# Mutating an antibody Fv against a large polyvalent protein associated domain

The target is a large polyvalent protein associated domain-containing protein, and the sequence used here may be a single domain of it. The antibody Fv sits on a site made of β-strands, a neighboring loop and a small piece of helix.

Target sequence: MITNADLTIFNKRRIEKATGRPVYFRTWIKGVSFYTDQKVRVTEDAGVISKDIYKVRIPEDADTEGKPYVDAEKYKSMTDEEAAGCWTIDNDDLFGKGLLPEFEKEADFLRRQYTGKVVSFSDNQRGGLPHFRIGGV

Starting Fv: VH: QVQLQQSGPRLVRPSQTLSLTCAISGDSVTYYKDGWSWIRQSPSRGLEWLGRTYKKSTWKNDYAVSVKSRITVNPDTSRNQFTLQLNSVTPEDTALYYCARERRQSGNLDIWGQGTLVTVSS VL: QSALTQPASVSGSPGQSITISCTGTSSNIGGGMGVSWYQQHPDKAPKVLLYEVIFRASGVSSRFSGSKSGNTASLTISGLQAEDQADYHCSSKTSDNLIVFGGGTKLTVL

Here is the predicted structure of the unmutated complex.
């Protein structure tokens, strides 16, 4: 697989009761394929809204800070101590192109160029090159 | 705006306990992303991180090996502050002491107190 | 001595670029991305410039940049200005989740 970028993924753990804000665990993933498919959407009330669609392929042998991938259901059942040593892909996780820092507000992160929320994913174990796929907006 | 304000005695006799307080405004001592650290600075040693306290499910502490046997860092949630206690001080503990907010993920100290010069002398 | 090694002093002229090194071991700088840089003017508390090797703290000029290779981290200051004259300290997280500092570097702007 030809790679062209690095990726940051933020795995959603929970909503913190005291603040109502989501808690995320960050993983840096080096060596991914990151594509942008820009689309224009027109609304009658708000004018033209441009919305980018991102497609990411993550090789199974990508450098993930030494953290094993676990499926989303297992990740959700883990304690924070266990989950800190793992990563996953699930809908509503956040991602961005490059090695990105922690954020305080979700809105500030999503304002960055080449960032989005996971809306689809698959674990592609068959074929010549095992990998993960993420679709996001 | 987050600010840290230090207080405590500036002169301590050898063998006694050095005690300093750091009051926090604009943030909570219980915020899960933050740790609360003490650092000291002297001409002979430069900057030296001493230890931290932070809240996970319970309160946790980590201390530098050099002071681990003598140091305690405690939160005070009712007053939104944290304290340093360093037991059995010697003149080698004379230094400029800082409290700081530590971002737990990255380990950077992004907000510092004003500093307190503590002299250990008889 | 200090857990991380920095040169004692560095100098440069206005408009030049300089680099300050910070060398540790595989148990600190070499083991992760938890490297920070601090600027300290006389009689002032340190102020964070960079964290996690490459990220600038809020309000820090893009003239400040960071990198890491193996056990050595580097701070580069481009377009030197008189106000950059200060002490510079590096720090690193350790494998035991502690923090260690370098000995500091005095930057003189000629």
């Amino acid at each position: 697989m030809i790679t062209n970028a690095d990726l940051t993924i933020f795995n959603k753990r929970r909503i913190e009761k005291a603040t109502g804000r989501p808690v995320y665990f960050r993983t840096w993933i080096k060596g991914v394929s990151f594509y942008t498919d820009q689309k224009v959407r027109v609304t009658e009330d708000a004018g033209v809204i441009s919305k980018d669609i991102y497609k990411v392929r993550i090789p199974e042998d990508a450098d993930t800070e030494g953290k094993p991938y676990v499926d989303a259901e297992k990740y959700k059942s883990m304690t924070d101590e266990e989950a800190a040593g793992c990563w996953t892909i699930d809908n509503d996780d956040l991602f961005g192109k490059g090695l990105l820092p922690e954020f305080e507000k979700e809105a500030d992160f999503l304002r960055r160029q080449y960032t989005g929320k996971v809306v689809s994913f698959s674990d592609n174990q068959r074929g010549g090159l095992p990998h993960f796929r993420i679709g996001g907006v | 705006q987050v600010q840290l304000q230090q207080s405590g005695p500036r002169l301590v006799r050898p063998s006694q306990t050095l005690s300093l307080t750091c009051a926090i405004s604009g943030d909570s001592v219980t915020y899960y992303k933050d740790g609360w650290s003490w650092i000291r600075q002297s001409p002979s040693r430069g900057l030296e991180w001493l230890g931290r306290t932070y809240k996970k499910s319970t309160w946790k502490n980590d201390y530098a090996v050099s002071v681990k046997s003598r140091i305690t860092v405690n939160p005070d949630t009712s007053r939104n502050q944290f304290t340093l206690q360093l037991n059995s001080v010697t003149p080698e503990d004379t230094a400029l002491y800082y409290c700081a907010r530590e971002r737990r993920q990255s380990g950077n100290l992004d907000i510092w107190g004003q500093g307190t010069l503590v002299t250990v002398s008889s | 001595q200090s857990a991380l090694t920095q040169p004692a002093s560095v100098s440069g002229s206005p408009g030049q670029s300089i680099t300050i090194s910070c060398t540790g071991t595989s148990s600190n700088i070499g083991g992760g991305m938890g490297v920070s840089w601090y600027q300290q003017h006389p009689d002032k508390a340190p102020k964070v410039l960079l964290y996690e090797v490459i990220f600038r703290a809020s309000g820090v000029s893009s003239r400040f940049s960071g990198s890491k290779s193996g056990n050595t981290a580097s701070l580069t200051i481009s377009g030197l200005q008189a106000e950059d004259q200060a002490d510079y300290h590096c720090s690193s997280k350790t494998s035991d989740n502690l923090i260690v500092f370098g000995g500091g570097t005095k930057l003189t702007v000629l």

All structures and outcomes here are computed predictions, and none has been checked by experiment. Residues are numbered sequentially along each chain, not by an antibody scheme.

In the starting model, heavy-chain CDR-H1 meets target E16, V23 and F103, CDR-H2 reaches E81 in the helix, and CDR-H3 lies against the acidic loop residues E102 and E104. The light chain covers a hydrophobic patch formed by target W28, L99, L100 and P101, and makes a salt bridge with target R26. Each mutant is compared with the working design, meaning the best sequence up to that point.

## Heavy-chain Y32→D

Heavy-chain Y32, in CDR-H1, rests against target E16 and V23. With aspartate there, predicted binding is far weaker. The model no longer places the Fv with confidence, so there are no new contacts to read. Probably a short carboxylate cannot replace the ring's packing and is unwelcome beside E16.

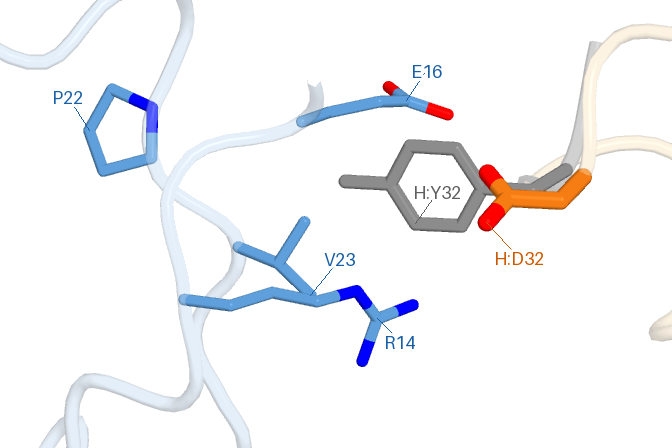
Heavy-chain Y32→D laid onto the earlier design's pose, with the old side chain in gray, the new one in orange and target R14, E16, P22 and V23 in blue. In every panel, a dashed line is a polar contact in that particular model; only those that persist from model to model count as bonds in the text.

## Heavy-chain G35→L

Heavy-chain G35, further along CDR-H1, makes no consistent contact with the target. Leucine is favored by the calculation, and this mutant becomes the working design. The leucine does not engage the target either, so the contacts leave the gain unexplained. It may fill space within the antibody and support the loop.

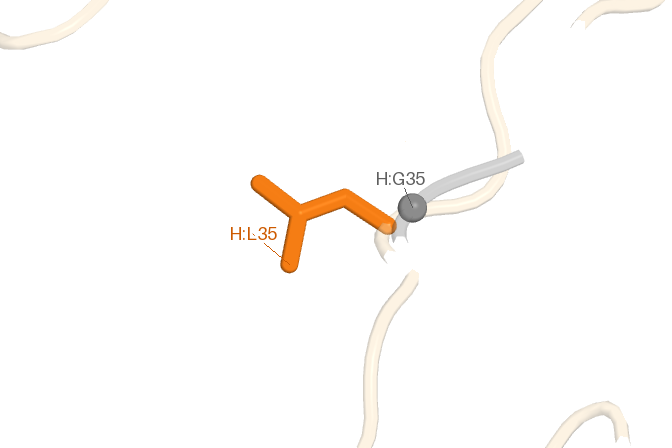
Heavy-chain G35→L, with no target residue near enough to draw.

## Light-chain G31→K

Light-chain G31 lies in CDR-L1 and has no regular partner on the target. The lysine mutant is predicted to bind far better and is carried forward.

The lysine finds no lasting partner itself, and the changes appear on the other chain. Heavy-chain Y31 gains a hydrogen bond to the backbone of target P22, heavy-chain Y32 meets target D80, and heavy-chain D34 forms a salt bridge with target R21. Meanwhile, heavy-chain K33 lets go of the backbone of target F103. This suggests an indirect effect on how the Fv is seated, though its cause is unclear.

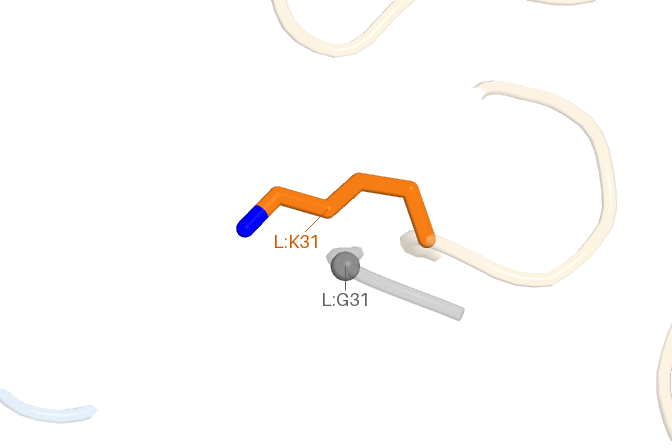
Light-chain G31→K, with no target residue within drawing distance.

## Heavy-chain Y32→R

In the working design, heavy-chain Y32 now lies against target V23, F25 and D80. Arginine is computed to be very unfavorable, and the tyrosine stays. No reliable arrangement of the complex emerges. A positive charge might seem to suit the nearby acids, but like aspartate it fares badly, which suggests that packing matters more here than charge pairing.

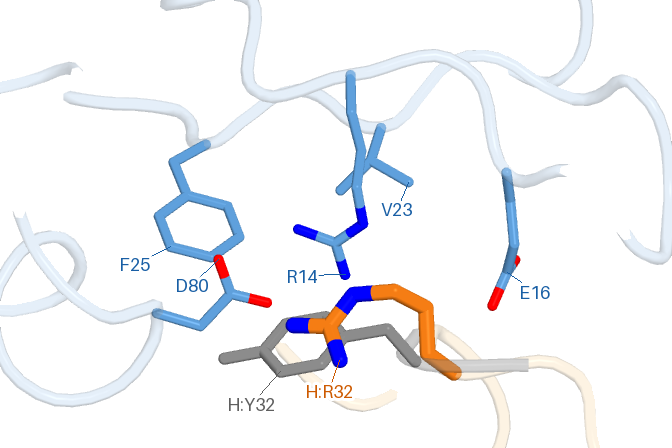
Heavy-chain Y32→R among target R14, E16, V23, F25 and D80.

## Heavy-chain K33→L

Heavy-chain K33, in CDR-H1, currently hydrogen-bonds to the backbone of target Y24 and forms a salt bridge with target E102. With leucine in its place the modelled interaction gets stronger, and the mutation joins the working design.

The leucine packs against target V23, and the CDR-H3 contacts shift. Heavy-chain R103 takes over target E102 through both packing and a salt bridge, heavy-chain Q105 leaves that glutamate, and heavy-chain R101 pairs with target E104. The likely benefit is a new hydrophobic contact at little cost, since the arginines can satisfy the acidic loop.

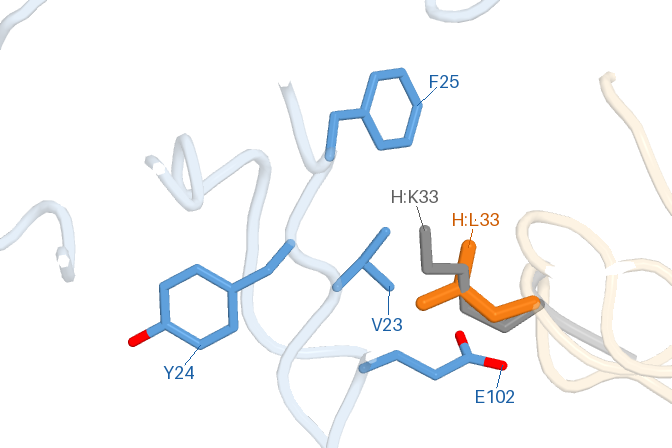
Heavy-chain K33→L with target V23, Y24, F25 and E102.

## Light-chain F55→V

Light-chain F55, in CDR-L2, spans target W28, L99, L100 and P101. The valine mutant is predicted to bind worse and is set aside. Valine reaches W28 and P101 but neither leucine. Light-chain M33 also loses target W28, and the salt bridge from heavy-chain D34 to target R21 disappears. Hydrophobic character alone seems insufficient, as this broad patch probably needs a broad side chain.

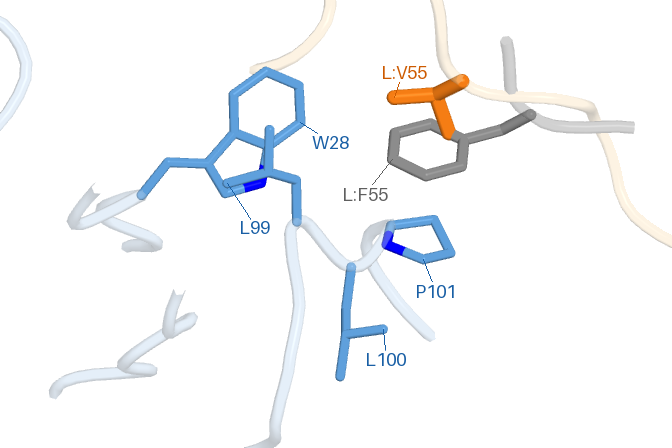
Light-chain F55→V facing target W28, L99, L100 and P101.

## Heavy-chain Y32→F

Heavy-chain Y32 touches target V23, F25 and D80, while its backbone hydrogen-bonds to target E16. Phenylalanine leaves predicted binding essentially unchanged, so the working design keeps tyrosine. All of those contacts survive. Because only the hydroxyl is removed, the ring appears to be the useful part of this side chain.

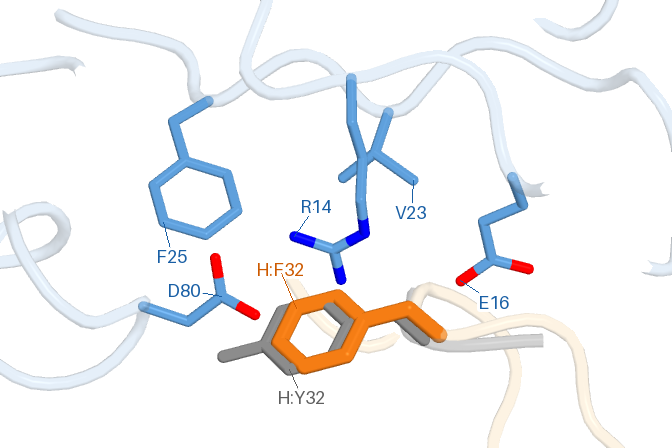
Heavy-chain Y32→F alongside target R14, E16, V23, F25 and D80.

## Heavy-chain T30→N

Heavy-chain T30, in CDR-H1, only grazes target E16. The calculation has no clear preference between threonine and asparagine, and the mutation is not kept. Asparagine makes the same marginal contact, so presumably neither contributes much.

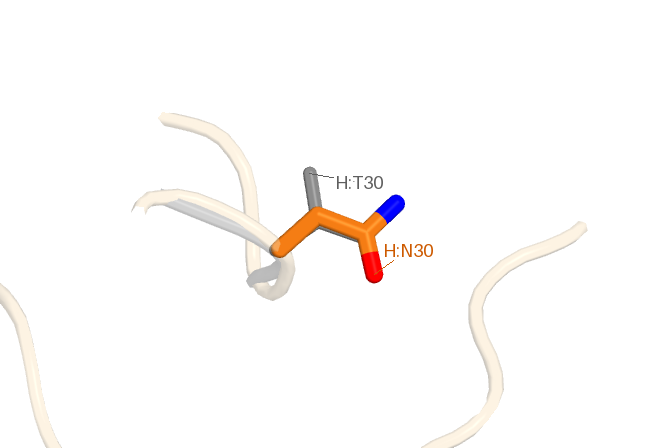
Heavy-chain T30→N, with no target residue close enough to appear.

## Heavy-chain D27→F

Heavy-chain D27, early in CDR-H1, forms a salt bridge with target R21. The phenylalanine mutant is predicted to bind about as well, and aspartate is retained. The ring lies against target R21 and E104. That packing may offset the lost charge pair, or neither interaction may be worth much.

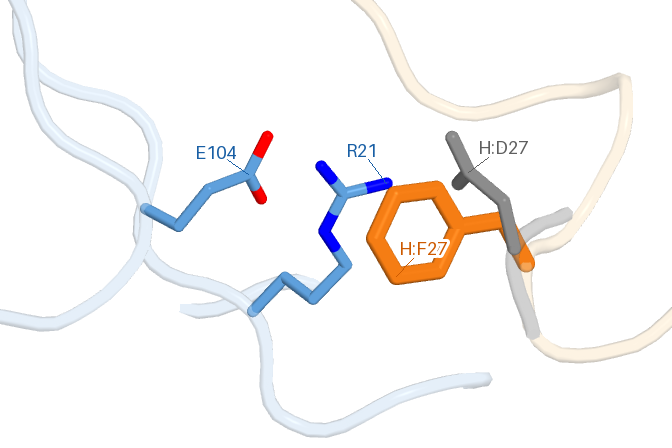
Heavy-chain D27→F beside target R21 and E104.

## Heavy-chain Y31→D

Heavy-chain Y31, in CDR-H1, packs against target E16 and R21 and hydrogen-bonds to the backbone of target P22. Aspartate is strongly disfavored by the calculation and is dropped.

It forms a salt bridge with R21 but gives up the tyrosine's packing and hydrogen bond. Heavy-chain Y32 also loses its backbone bond to target E16, and heavy-chain R103 stops packing against target E102, although the backbone of heavy-chain S106 gains a bond to that residue. The new charge pair apparently cannot repay the loss of a large side chain that ties several target residues together.

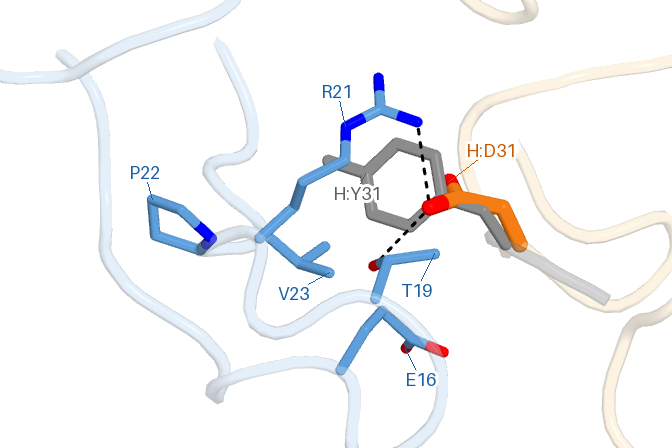
Heavy-chain Y31→D with target E16, T19, R21, P22 and V23.

## Heavy-chain S28→R

Heavy-chain S28, in CDR-H1, is just within reach of target T19. Arginine is computed to be roughly neutral and is not adopted. The longer side chain does rest on T19, but a contact at the rim may be too exposed to water to add much.

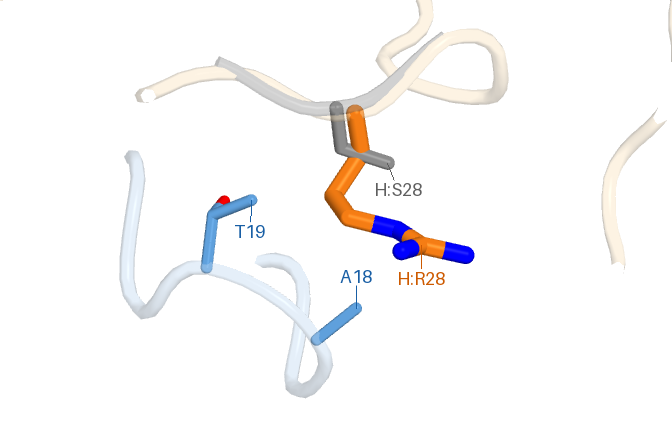
Heavy-chain S28→R near target A18 and T19.

## Heavy-chain Y31→T

Here threonine replaces heavy-chain Y31, which lies across target E16 and R21 and bonds to the P22 backbone. Predicted binding is weaker, so tyrosine remains. Threonine only brushes target E16, T19 and R21, and neighboring heavy-chain Y32 comes off target V23. It has a hydroxyl, but is probably too short to reproduce the tyrosine's contacts.

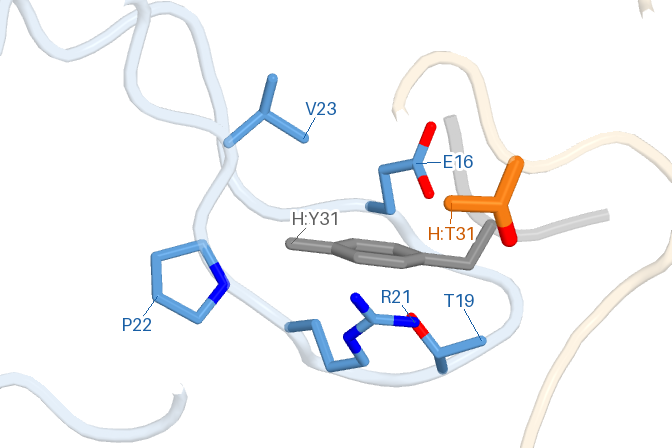
Heavy-chain Y31→T among target E16, T19, R21, P22 and V23.

## Heavy-chain N108→H

Heavy-chain N108, in CDR-H3, makes glancing contact with target E102. With histidine the modelled interaction is about as strong, and the working design is unchanged. Histidine holds no persistent contact with the target, which suggests that the original one matters little.

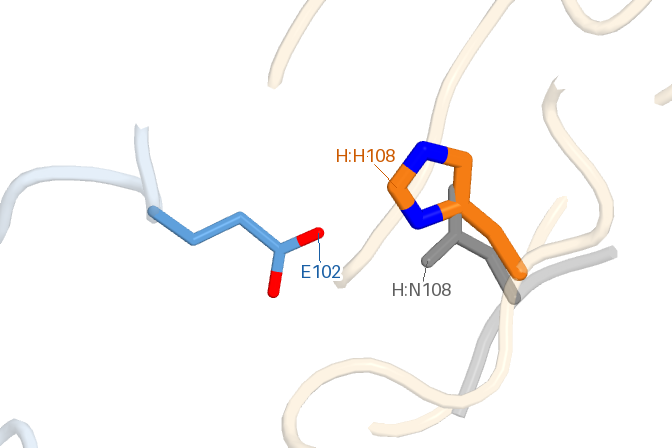
Heavy-chain N108→H with target E102.

## Light-chain M33→V

Light-chain M33, in CDR-L1, leans on target W28. Valine makes no appreciable difference to predicted binding, and methionine stays. The valine still packs against the tryptophan, so a smaller hydrophobic residue seems adequate for this single partner.

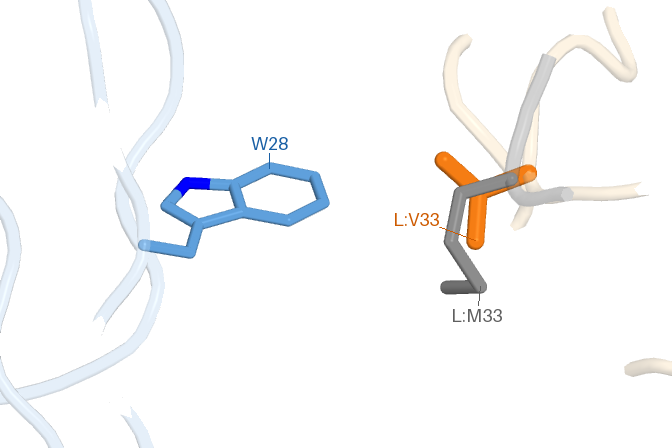
Light-chain M33→V beside target W28.

## Heavy-chain Y32→E

Glutamate now replaces heavy-chain Y32, whose ring meets target V23, F25 and D80 and whose backbone bonds to target E16. The modelled interaction gets much weaker, and the mutant is discarded.

Glutamate keeps the backbone bond and the V23 contact and adds a salt bridge with target R14. However, it loses the packing against F25 and D80 and puts a negative charge near E16 and D80. Elsewhere, heavy-chain Y31 comes off target E16, heavy-chain R101 is no longer close to target R21, and the heavy-chain S106 backbone bonds to target E102. Repulsion may add to the penalty, but loss of the ring is the explanation that also fits aspartate, arginine and phenylalanine.

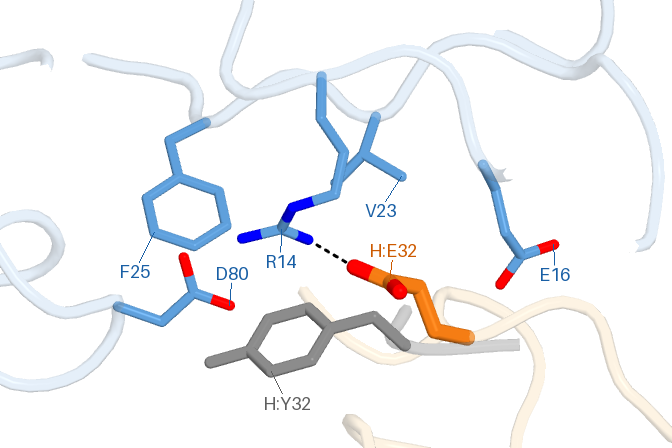
Heavy-chain Y32→E with target R14, E16, V23, F25 and D80.

## Heavy-chain S28→M

Methionine takes the place of heavy-chain S28, which skims target T19. The computed result is about the same, and serine is kept. Like arginine, methionine packs against T19, so extra contact here seems to count for little, whether the side chain is charged or hydrophobic.

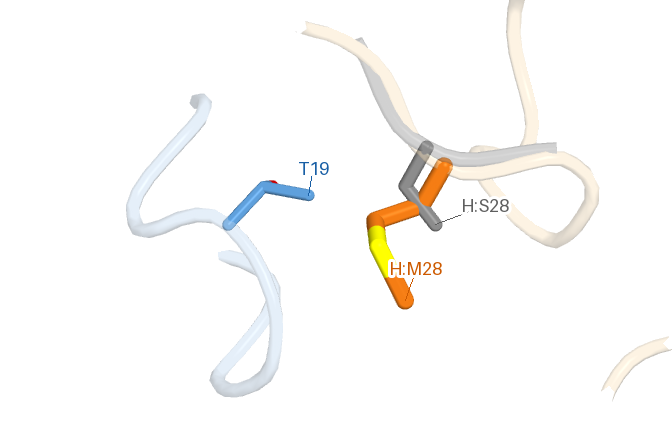
Heavy-chain S28→M next to target T19.

## Heavy-chain Y31→S

This mutation puts serine at heavy-chain Y31, the partner of target E16, R21 and P22. It is computed to be unfavorable and is not carried forward. Serine hydrogen-bonds to E16 and R21, but the ring's packing and the P22 bond are gone. Heavy-chain L33 gains contact with target R21, while heavy-chain Q105 packs against target R26 and loses its bond to the Y24 backbone. As with aspartate and threonine, a small polar residue appears unable to stand in for tyrosine.

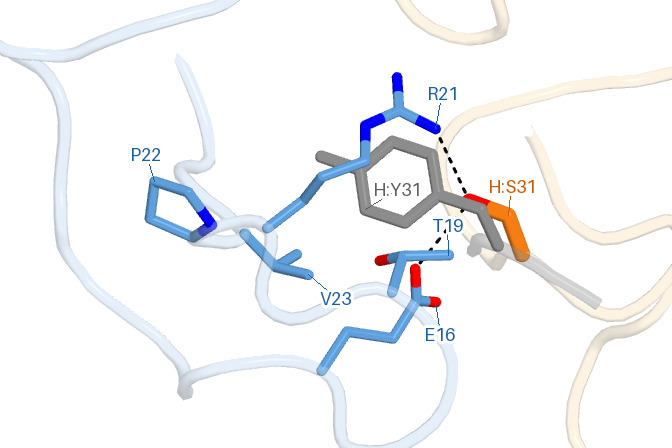
Heavy-chain Y31→S alongside target E16, T19, R21, P22 and V23.

## Heavy-chain K33→L/G35→L with light-chain G31→K

The best design of the series carries these three mutations and is predicted to bind far better than the start, with a confidently modelled interface.

Final Fv: VH: QVQLQQSGPRLVRPSQTLSLTCAISGDSVTYYLDLWSWIRQSPSRGLEWLGRTYKKSTWKNDYAVSVKSRITVNPDTSRNQFTLQLNSVTPEDTALYYCARERRQSGNLDIWGQGTLVTVSS VL: QSALTQPASVSGSPGQSITISCTGTSSNIGKGMGVSWYQQHPDKAPKVLLYEVIFRASGVSSRFSGSKSGNTASLTISGLQAEDQADYHCSSKTSDNLIVFGGGTKLTVL

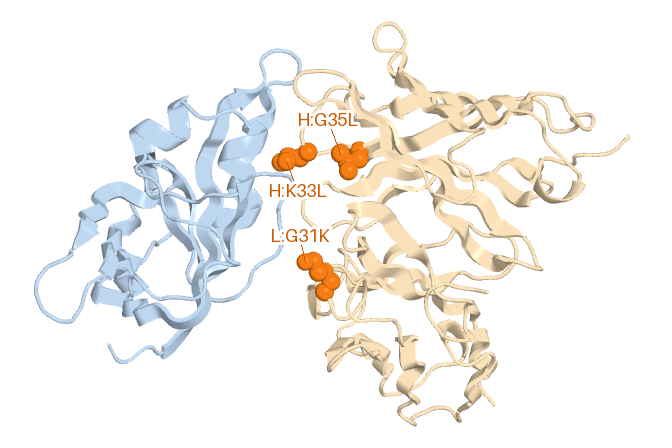
The whole final complex, with the target in pale blue, the binder in pale orange and the side chains that differ from the start as orange spheres.

## What this target wants from a binder

The predictions favor large, uncharged side chains where CDR-H1 crosses the target's strands. That means tyrosine at heavy-chain 31 against target E16, R21 and P22, tyrosine or phenylalanine at heavy-chain 32 against target V23, F25 and D80, and leucine at heavy-chain 33 on target V23. At the hydrophobic patch around target W28, they prefer phenylalanine to valine at light-chain 55, while light-chain 33 accepts methionine or valine. Heavy-chain L35 and light-chain K31 are both favored over glycine, apparently indirectly.

Polar contacts complete the modelled interface, although no mutant tests these residues directly. Heavy-chain R101, R103 and S106 engage the loop bearing target E102 and E104, heavy-chain Q105 bonds to the backbone of target Y24 and R26, heavy-chain D34 pairs with target R21, and light-chain E52 pairs with target R26.

The substitutions tried at heavy-chain 27, 28, 30 and 108 make little predicted difference. What the calculation argues against is trading the aromatic rings at heavy-chain 31 and 32 or light-chain 55 for small or charged side chains, even where the trade brings a new salt bridge or hydrogen bond.